# Study guide: a minibinder against the transcriptional regulator MraZ

The target is MraZ, a transcriptional regulator from a Chloroflexota bacterium; the sequence used here may be only one domain of it. MraZ proteins are bacterial DNA-binding proteins. Every structure and every change in binding described below is a computer model's prediction, not a laboratory observation.

Target sequence: MFGTVRAKLDSNGRLAMPLKHLQEFNSDSGTGTGHGILVISEDGCIEVFSKGKFGAESQRNFPNIEGSRDGEVRERRRGLLGNAYGVDIDERGRFSIPIKYREYANLSSGSVILSACGDYIEIWAPARCPKILLDFLPDERSR

The site combines three kinds of surface. One is greasy: F2 near the start of the chain, and I132, L133 and F136 on a helix. One is acidic: D43, E47, E57 and E122. Between them run C117, G118, D119 and Y120, a stretch of strand and loop with exposed backbone.

The binder is a minibinder of 63 residues, and its helices 4 and 5 do most of the work.

Starting binder sequence: SMIEAVLRDSKELEKLSEEEAFFLIRAAVKNPKVSKKDILYLFELYARQFGRNGYKELIRRLN

A model of the two together, with the target as the first chain:
Amino acid sequence: MFGTVRAKLDSNGRLAMPLKHLQEFNSDSGTGTGHGILVISEDGCIEVFSKGKFGAESQRNFPNIEGSRDGEVRERRRGLLGNAYGVDIDERGRFSIPIKYREYANLSSGSVILSACGDYIEIWAPARCPKILLDFLPDERSR
Amino acid sequence: SMIEAVLRDSKELEKLSEEEAFFLIRAAVKNPKVSKKDILYLFELYARQFGRNGYKELIRRLN
Repeated sequence: MFGTVRAKLDSNGRLAMPLKHLQEFNSDSGTGTGHGILVISEDGCIEVFSKGKFGAESQRNFPNIEGSRDGEVRERRRGLLGNAYGVDIDERGRFSIPIKYREYANLSSGSVILSACGDYIEIWAPARCPKILLDFLPDERSR
Repeated sequence: SMIEAVLRDSKELEKLSEEEAFFLIRAAVKNPKVSKKDILYLFELYARQFGRNGYKELIRRLN
């Protein structure tokens, strides 16, 4: 998955990923609904992983992993306790970002930046987005 | 130029160290003759070769 686009975060905290990326988040059976794992990044963005890719990245994306026991590993999969939150992704690529995640990443309703980065998607507030990525947005029609 | 060689044949990037690839991409970003589309393609090639952590470091250093 690669590419950077603007997307619209609605007033209920929902946004749509590009449909070309949706297949990466579908269940093994290819059912009509997908699943993503939201993770808070130290960079100040939200990261969205498929379940498979989340397993590969979990050791590096959770600041509380060091010194954890097996029971605490289970708790980290329960949303905000481990900085991980499961979301359902509908057939149009829409999913909801919980308010505490939006507050952390400084996401407001309106324009946000989605940057697909190989095995995951980054969601940026425009003010926090690395300027190099903003300079290469393909489609912002300004006045 | 090496930028043009990589754009014609992505295997030319595989011959570079990560540091050499970074300086190549930084030069491409600063060069007004290199299109935005070509720079985004170089980012994609870099991410394929050096992974997520390499890509995050590339973006951080270019920013």

In the starting model, helix 4 of the binder lays I39, L40 and F43 against the target's F136, with F43 also reaching I132. K36 hydrogen-bonds to the backbone of D135, and E44 rests on F2. On helix 5, R52 and K56 form salt bridges with the acidic patch, Y55 covers C117, and I59 sits among P130, I132 and L133. At the chain's end, N63 touches P130 and hydrogen-bonds to the backbone of K131. This design is the first template. Each variant is compared with the current template, which is replaced only when a variant beats it.

1. What happens if the binder's E44 is shortened and its Y55 loses its ring, as E44D/Y55L? The variant comes out behind in the prediction, and the template stays. In the template, E44 lies on the target's F2 and Y55 on C117. The model gives no reliable placement for the variant, so its new contacts can't be read. Losing the aromatic ring at 55 may matter, but the two mutations aren't separated here.

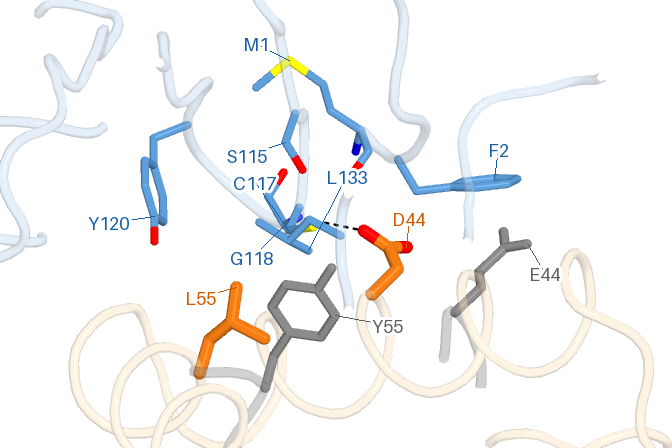
Close-up of E44D/Y55L, with the old side chains in gray, the new ones in orange and target residues including F2, C117 and G118 in blue. These views use one predicted model apiece and draw its polar contacts as dashes; the text follows the consensus of the predictions, so the two can differ.

2. Does a longer, more flexible greasy side chain help in the middle of helix 4, as in L40M? Predicted binding is unchanged, and the template stays. L40 rests on the target's F136; M40 keeps that contact and adds G3. One nonpolar side chain replaces another, which probably explains why so little changes.

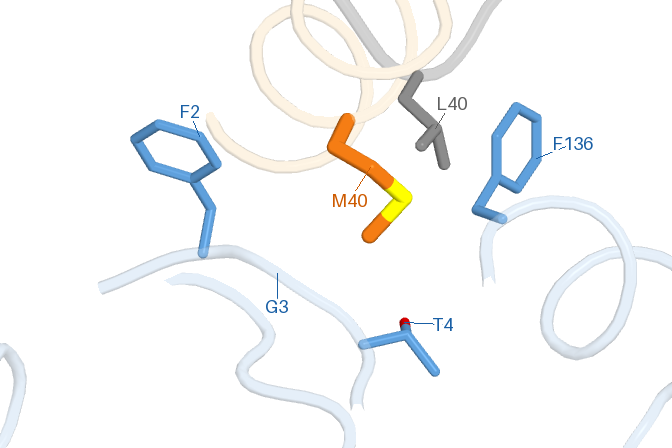
Close-up of L40M beside the target's F2, G3, T4 and F136.

3. Can the last residue of the binder be made aromatic, as N63F? This mutation is predicted to impair binding, so the template stays. N63 touches the target's P130 and hydrogen-bonds to the backbone of K131. F63 can't make that hydrogen bond through its side chain, a likely part of the loss, though the variant's pose is too uncertain to show what replaces it.

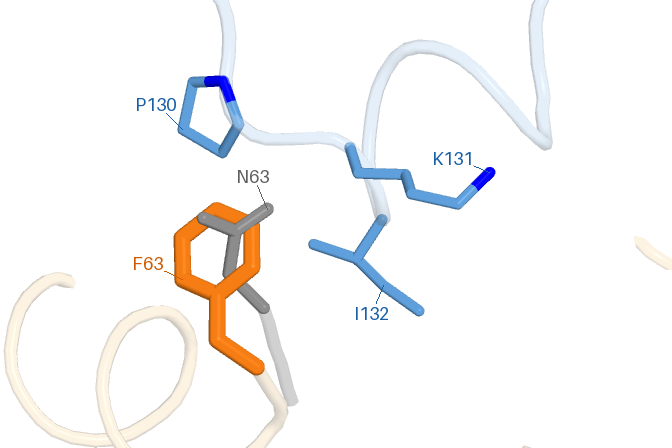
Close-up of N63F beside the target's P130, K131 and I132.

4. What if helix 4 takes a smaller greasy residue at 40 and loses a positive charge at 48, as L40V/R48T? The pair is predicted to be harmless, no better and no worse than the template, which stays. V40 still rests on the target's F136, as L40 did. Residue 48 has no steady target contact before or after, which fits the flat result. The binder's R52 also picks up contact with F49.

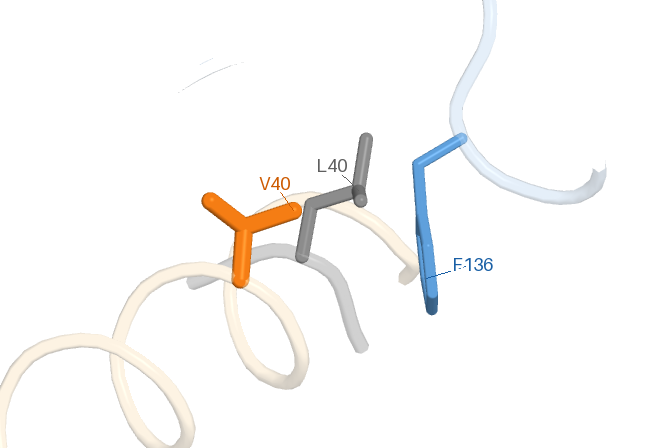
Close-up of L40V beside the target's F136.

5. How does the binder respond when K36 becomes greasy and N63 gains a little length, as K36L/N63Q? Predicted binding is reduced, and the template stays. K36 hydrogen-bonds to the backbone of the target's D135 and lies along F136, while N63 holds P130 and the backbone of K131. L36 has no charge and no hydrogen-bonding group in its side chain, which may hurt. The variant has no trustworthy pose, however, and the shares of the two mutations are unknown.

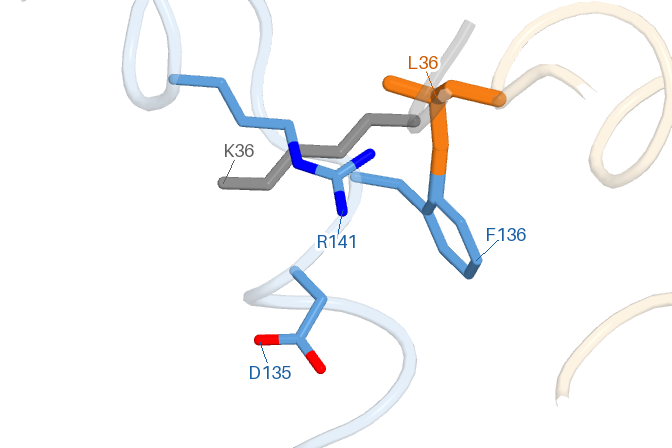
Close-up of K36L beside the target's D135, F136 and R141.

6. What if position 40 turns polar while position 44 keeps its charge on a shorter side chain, as L40Q/E44D? This variant comes out ahead in the prediction and becomes the template. Q40 stays against the target's F136 and adds G3. D44 keeps F2 and gains a hydrogen bond to the backbone of G118, a plausible source of the improvement. Around them, the binder's Y41 now meets F2, F43 meets L133 and A47 meets C117, while I59 lets go of L133. The pair shares the credit, since neither mutation is tried alone.

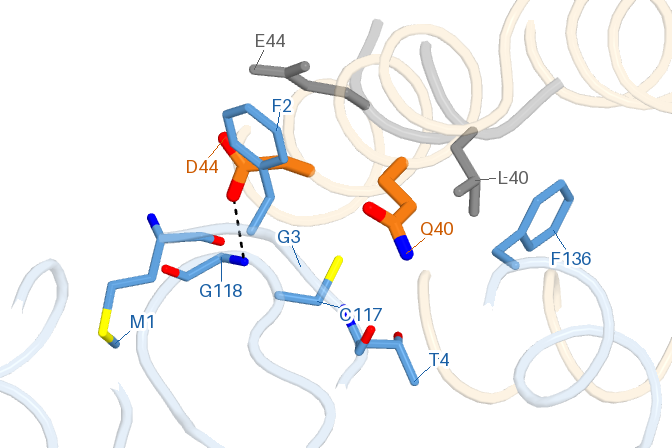
Close-up of L40Q/E44D, with target residues including F2, G3, G118 and F136.

7. Next to that pair, what does an aromatic ring do in place of a lysine, as K37Y? The mutation is predicted to be helpful, and the variant is the new template. Both K37 and Y37 touch the target's F2, so the partner is the same and only the side chain differs. A ring probably suits an aromatic neighbor better than a charged chain does. Q40 also reaches F2 now, although F43 loses L133 and R52 loses its salt bridge with E57.

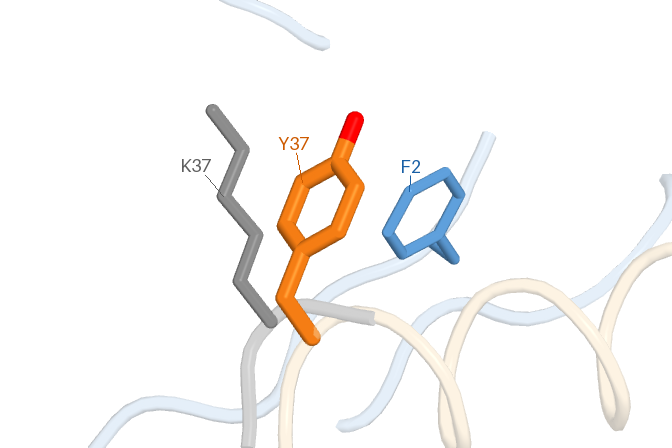
Close-up of K37Y beside the target's F2.

8. Can D44 give up its charge while I59 is cut back, as D44V/I59A? Predicted binding is reduced by a wide margin, and the template stays. V44 keeps the target's F2 but loses the hydrogen bond to the backbone of G118, which a nonpolar side chain can't make. At 59, I touches P130 and I132, whereas A only grazes I132. Either loss could matter, and this variant alone can't rank them.

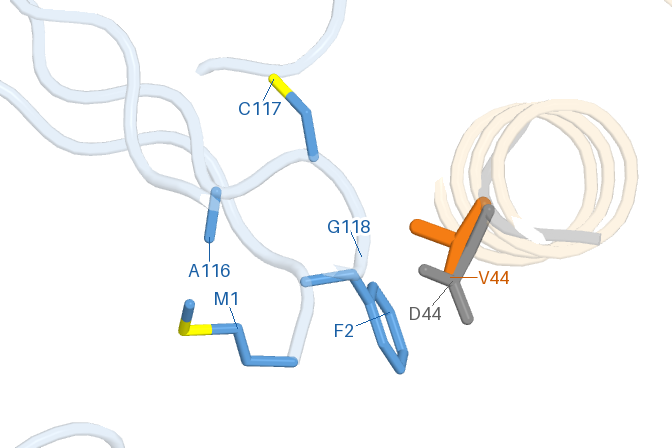
Close-up of D44V, with target residues including F2, C117 and G118.

9. What if a long, charged side chain facing the acidic patch becomes short and neutral, as K56S? The variant falls behind the template, which stays. K56 forms salt bridges with the target's D43, E47 and E122 and a hydrogen bond with S41. S56 retains only a hydrogen bond with D43. The missing positive charge and the shorter reach together offer a likely reason.

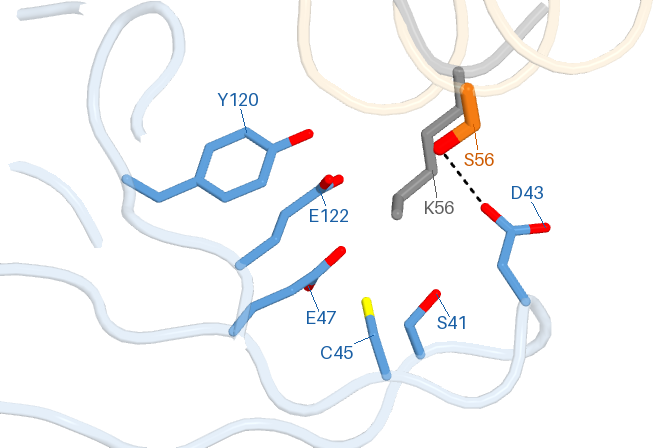
Close-up of K56S, with target residues including S41, D43, E47 and E122.

10. Is the other positive charge on helix 5 replaceable by a greasy residue, as R52L? The mutation is predicted to be harmful, and the template is kept. R52 has a salt bridge with the target's E47 and lies against E57 and Y120. L52 still touches E57 and Y120 and adds F49, yet it has no charge to offer E47, which probably costs more than the new contact returns. The binder's K56 also loses its links to S41 and D43, and A47 leaves C117.

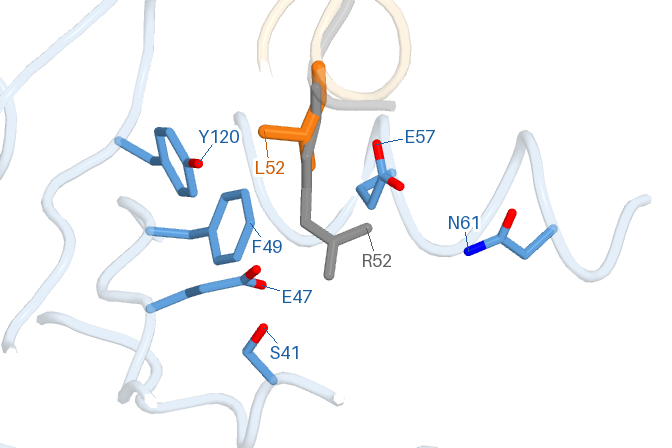
Close-up of R52L, with target residues including E47, F49, E57 and Y120.

11. How does helix 4 take two more polar residues, as F43H/A47E? Binding is predicted to be impaired severely, and the template stays. F43 sits against the target's I132 and F136, and A47 against C117. The more polar replacements probably suit these mostly nonpolar neighbors poorly. The model finds no dependable pose for the variant, and it doesn't show which mutation does more damage.

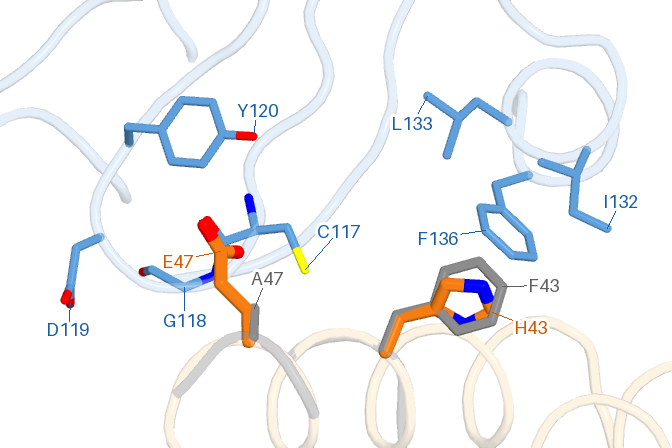
Close-up of F43H/A47E laid onto the earlier design's pose, with target residues including C117, D119, I132 and F136.

12. Does a larger greasy side chain pay off on helix 3, at the edge of the interface, as V29M? Predicted binding is no different, so the template stays. V29 only skims the target's I132, while M29 makes fuller contact with it, and the binder's L62 joins in. The contacts suggest a gain that the prediction doesn't register, and they don't explain why.

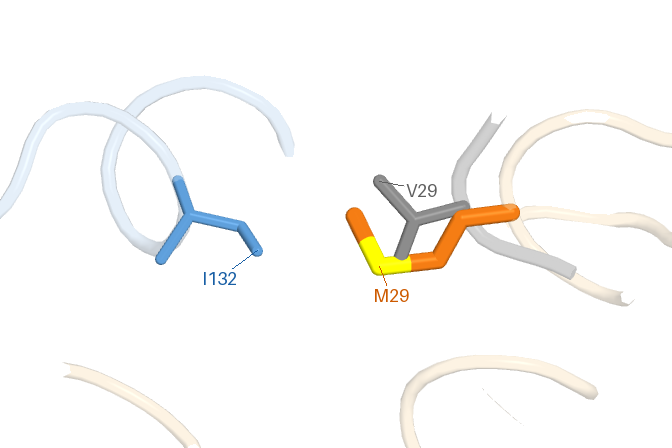
Close-up of V29M beside the target's I132.

13. What does I59A do when it is the only mutation? It is predicted to be strongly harmful, and the template is unchanged. I59 touches the target's P130 and I132; A59 keeps only a faint contact with I132. The likely reason is the lost greasy bulk. This also informs the earlier D44V/I59A variant: trimming 59 is enough for a large loss, while the effect of D44V remains unknown.

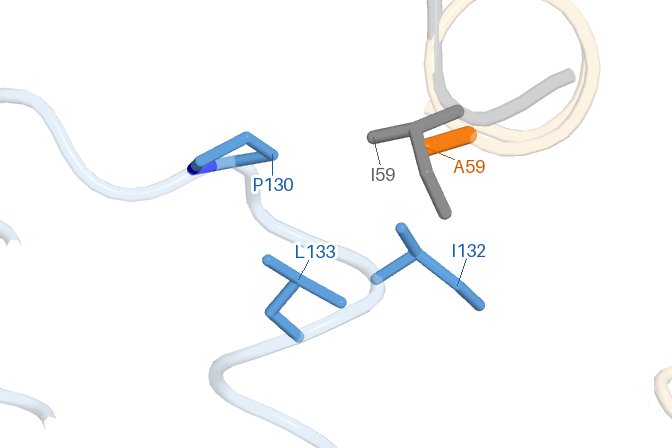
Close-up of I59A beside the target's P130, I132 and L133.

14. What if 47 becomes a large aromatic while 59 is trimmed only slightly, as A47F/I59V? The variant is predicted to improve binding and becomes the template. A47 touches only the target's C117; F47 spreads over C117, G118, D119 and Y120, and this larger surface is a reasonable source of the gain. V59 keeps P130 and exchanges I132 for L133. Elsewhere, K36 gains a hydrogen bond to the backbone of L137 and Q40 one to T4, while R52 keeps its salt bridge with E47 but packs less closely there. The two mutations are not tested separately.

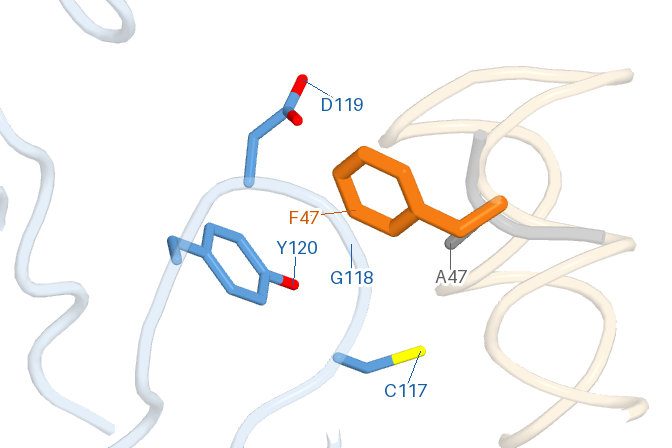
Close-up of A47F beside the target's C117, G118, D119 and Y120.

15. Can K56 lose its charge but keep much of its length, as K56Q? Predicted binding is essentially the same, and the template stays. K56 has salt bridges with the target's D43 and E47 and a hydrogen bond with S41. Q56 hydrogen-bonds to E47 and Y120 instead, and the binder's R60 forms a salt bridge with D43. These replacements may balance what is lost.

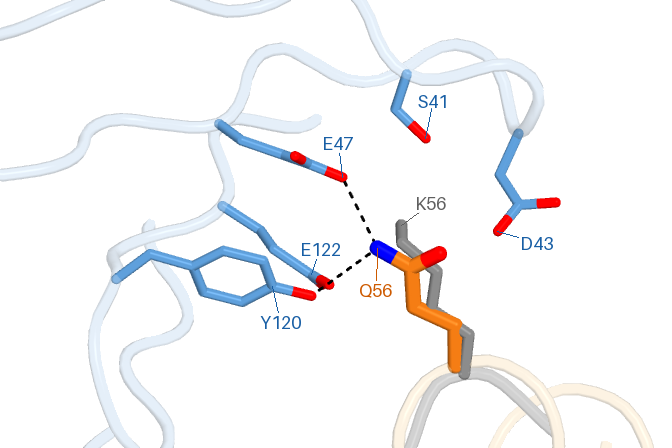
Close-up of K56Q, with target residues including S41, D43, E47 and Y120.

16. Do two tyrosines matter if each is replaced by a branched greasy residue, as Y41V/Y55I? The variant lands far behind in the prediction, and the template stays. Y41 rests on the target's F2, but V41 has no steady contact. Y55 covers C117, while I55 only brushes Y120. Losing two aromatic rings is the likely reason, with the shares unresolved. Q40 also loses its hydrogen bonds to T4, and K36 its contact with F136.

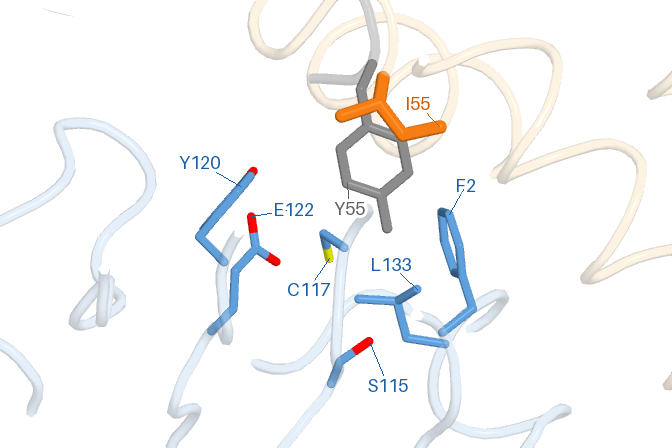
Close-up of Y55I, with target residues including F2, C117, Y120 and L133.

The best design overall is therefore the A47F/I59V variant, which also carries L40Q, E44D and K37Y. It is predicted to bind far better than the starting design.

Final binder sequence: SMIEAVLRDSKELEKLSEEEAFFLIRAAVKNPKVSKYDIQYLFDLYFRQFGRNGYKELVRRLN

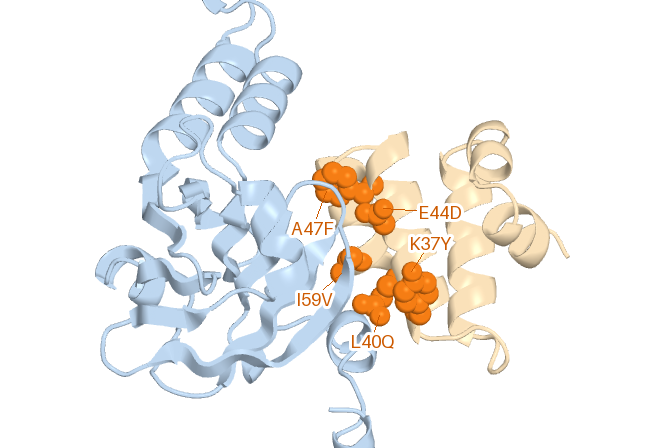
The whole final complex, with the target in pale blue, the binder in pale orange and the side chains that differ from the start as orange spheres.

What does this target want from a binder? Around F2, the predictions favor aromatic side chains: Y37 is helpful on its own, and Y41 belongs to a pair whose loss is costly. Position 40 accepts L, M or V about equally, while Q appears in a better variant alongside D44. At 44, a short acid that reaches the backbone of G118 looks favorable, though it is never tested alone.

Over C117 to Y120, the predictions favor a broad aromatic at 47, with the caveat that F47 arrives together with V59. Y55 seems worth keeping, since both variants that replace it fall behind, each with a second mutation. Against P130 and the I132–L133 stretch, position 59 needs greasy bulk: I and V both serve, and A is clearly poor. F43 is best left greasy, though its only replacement is paired with A47E.

Facing the acidic patch, R52 should keep its positive charge. Position 56 needs reach and polarity more than charge itself, since Q holds level where S falls behind, although the two are tried in different templates. N63 is best left alone, and K36 probably is too. The main things to avoid are small residues at 59, polar ones at 43 and 47, and a greasy one at 52.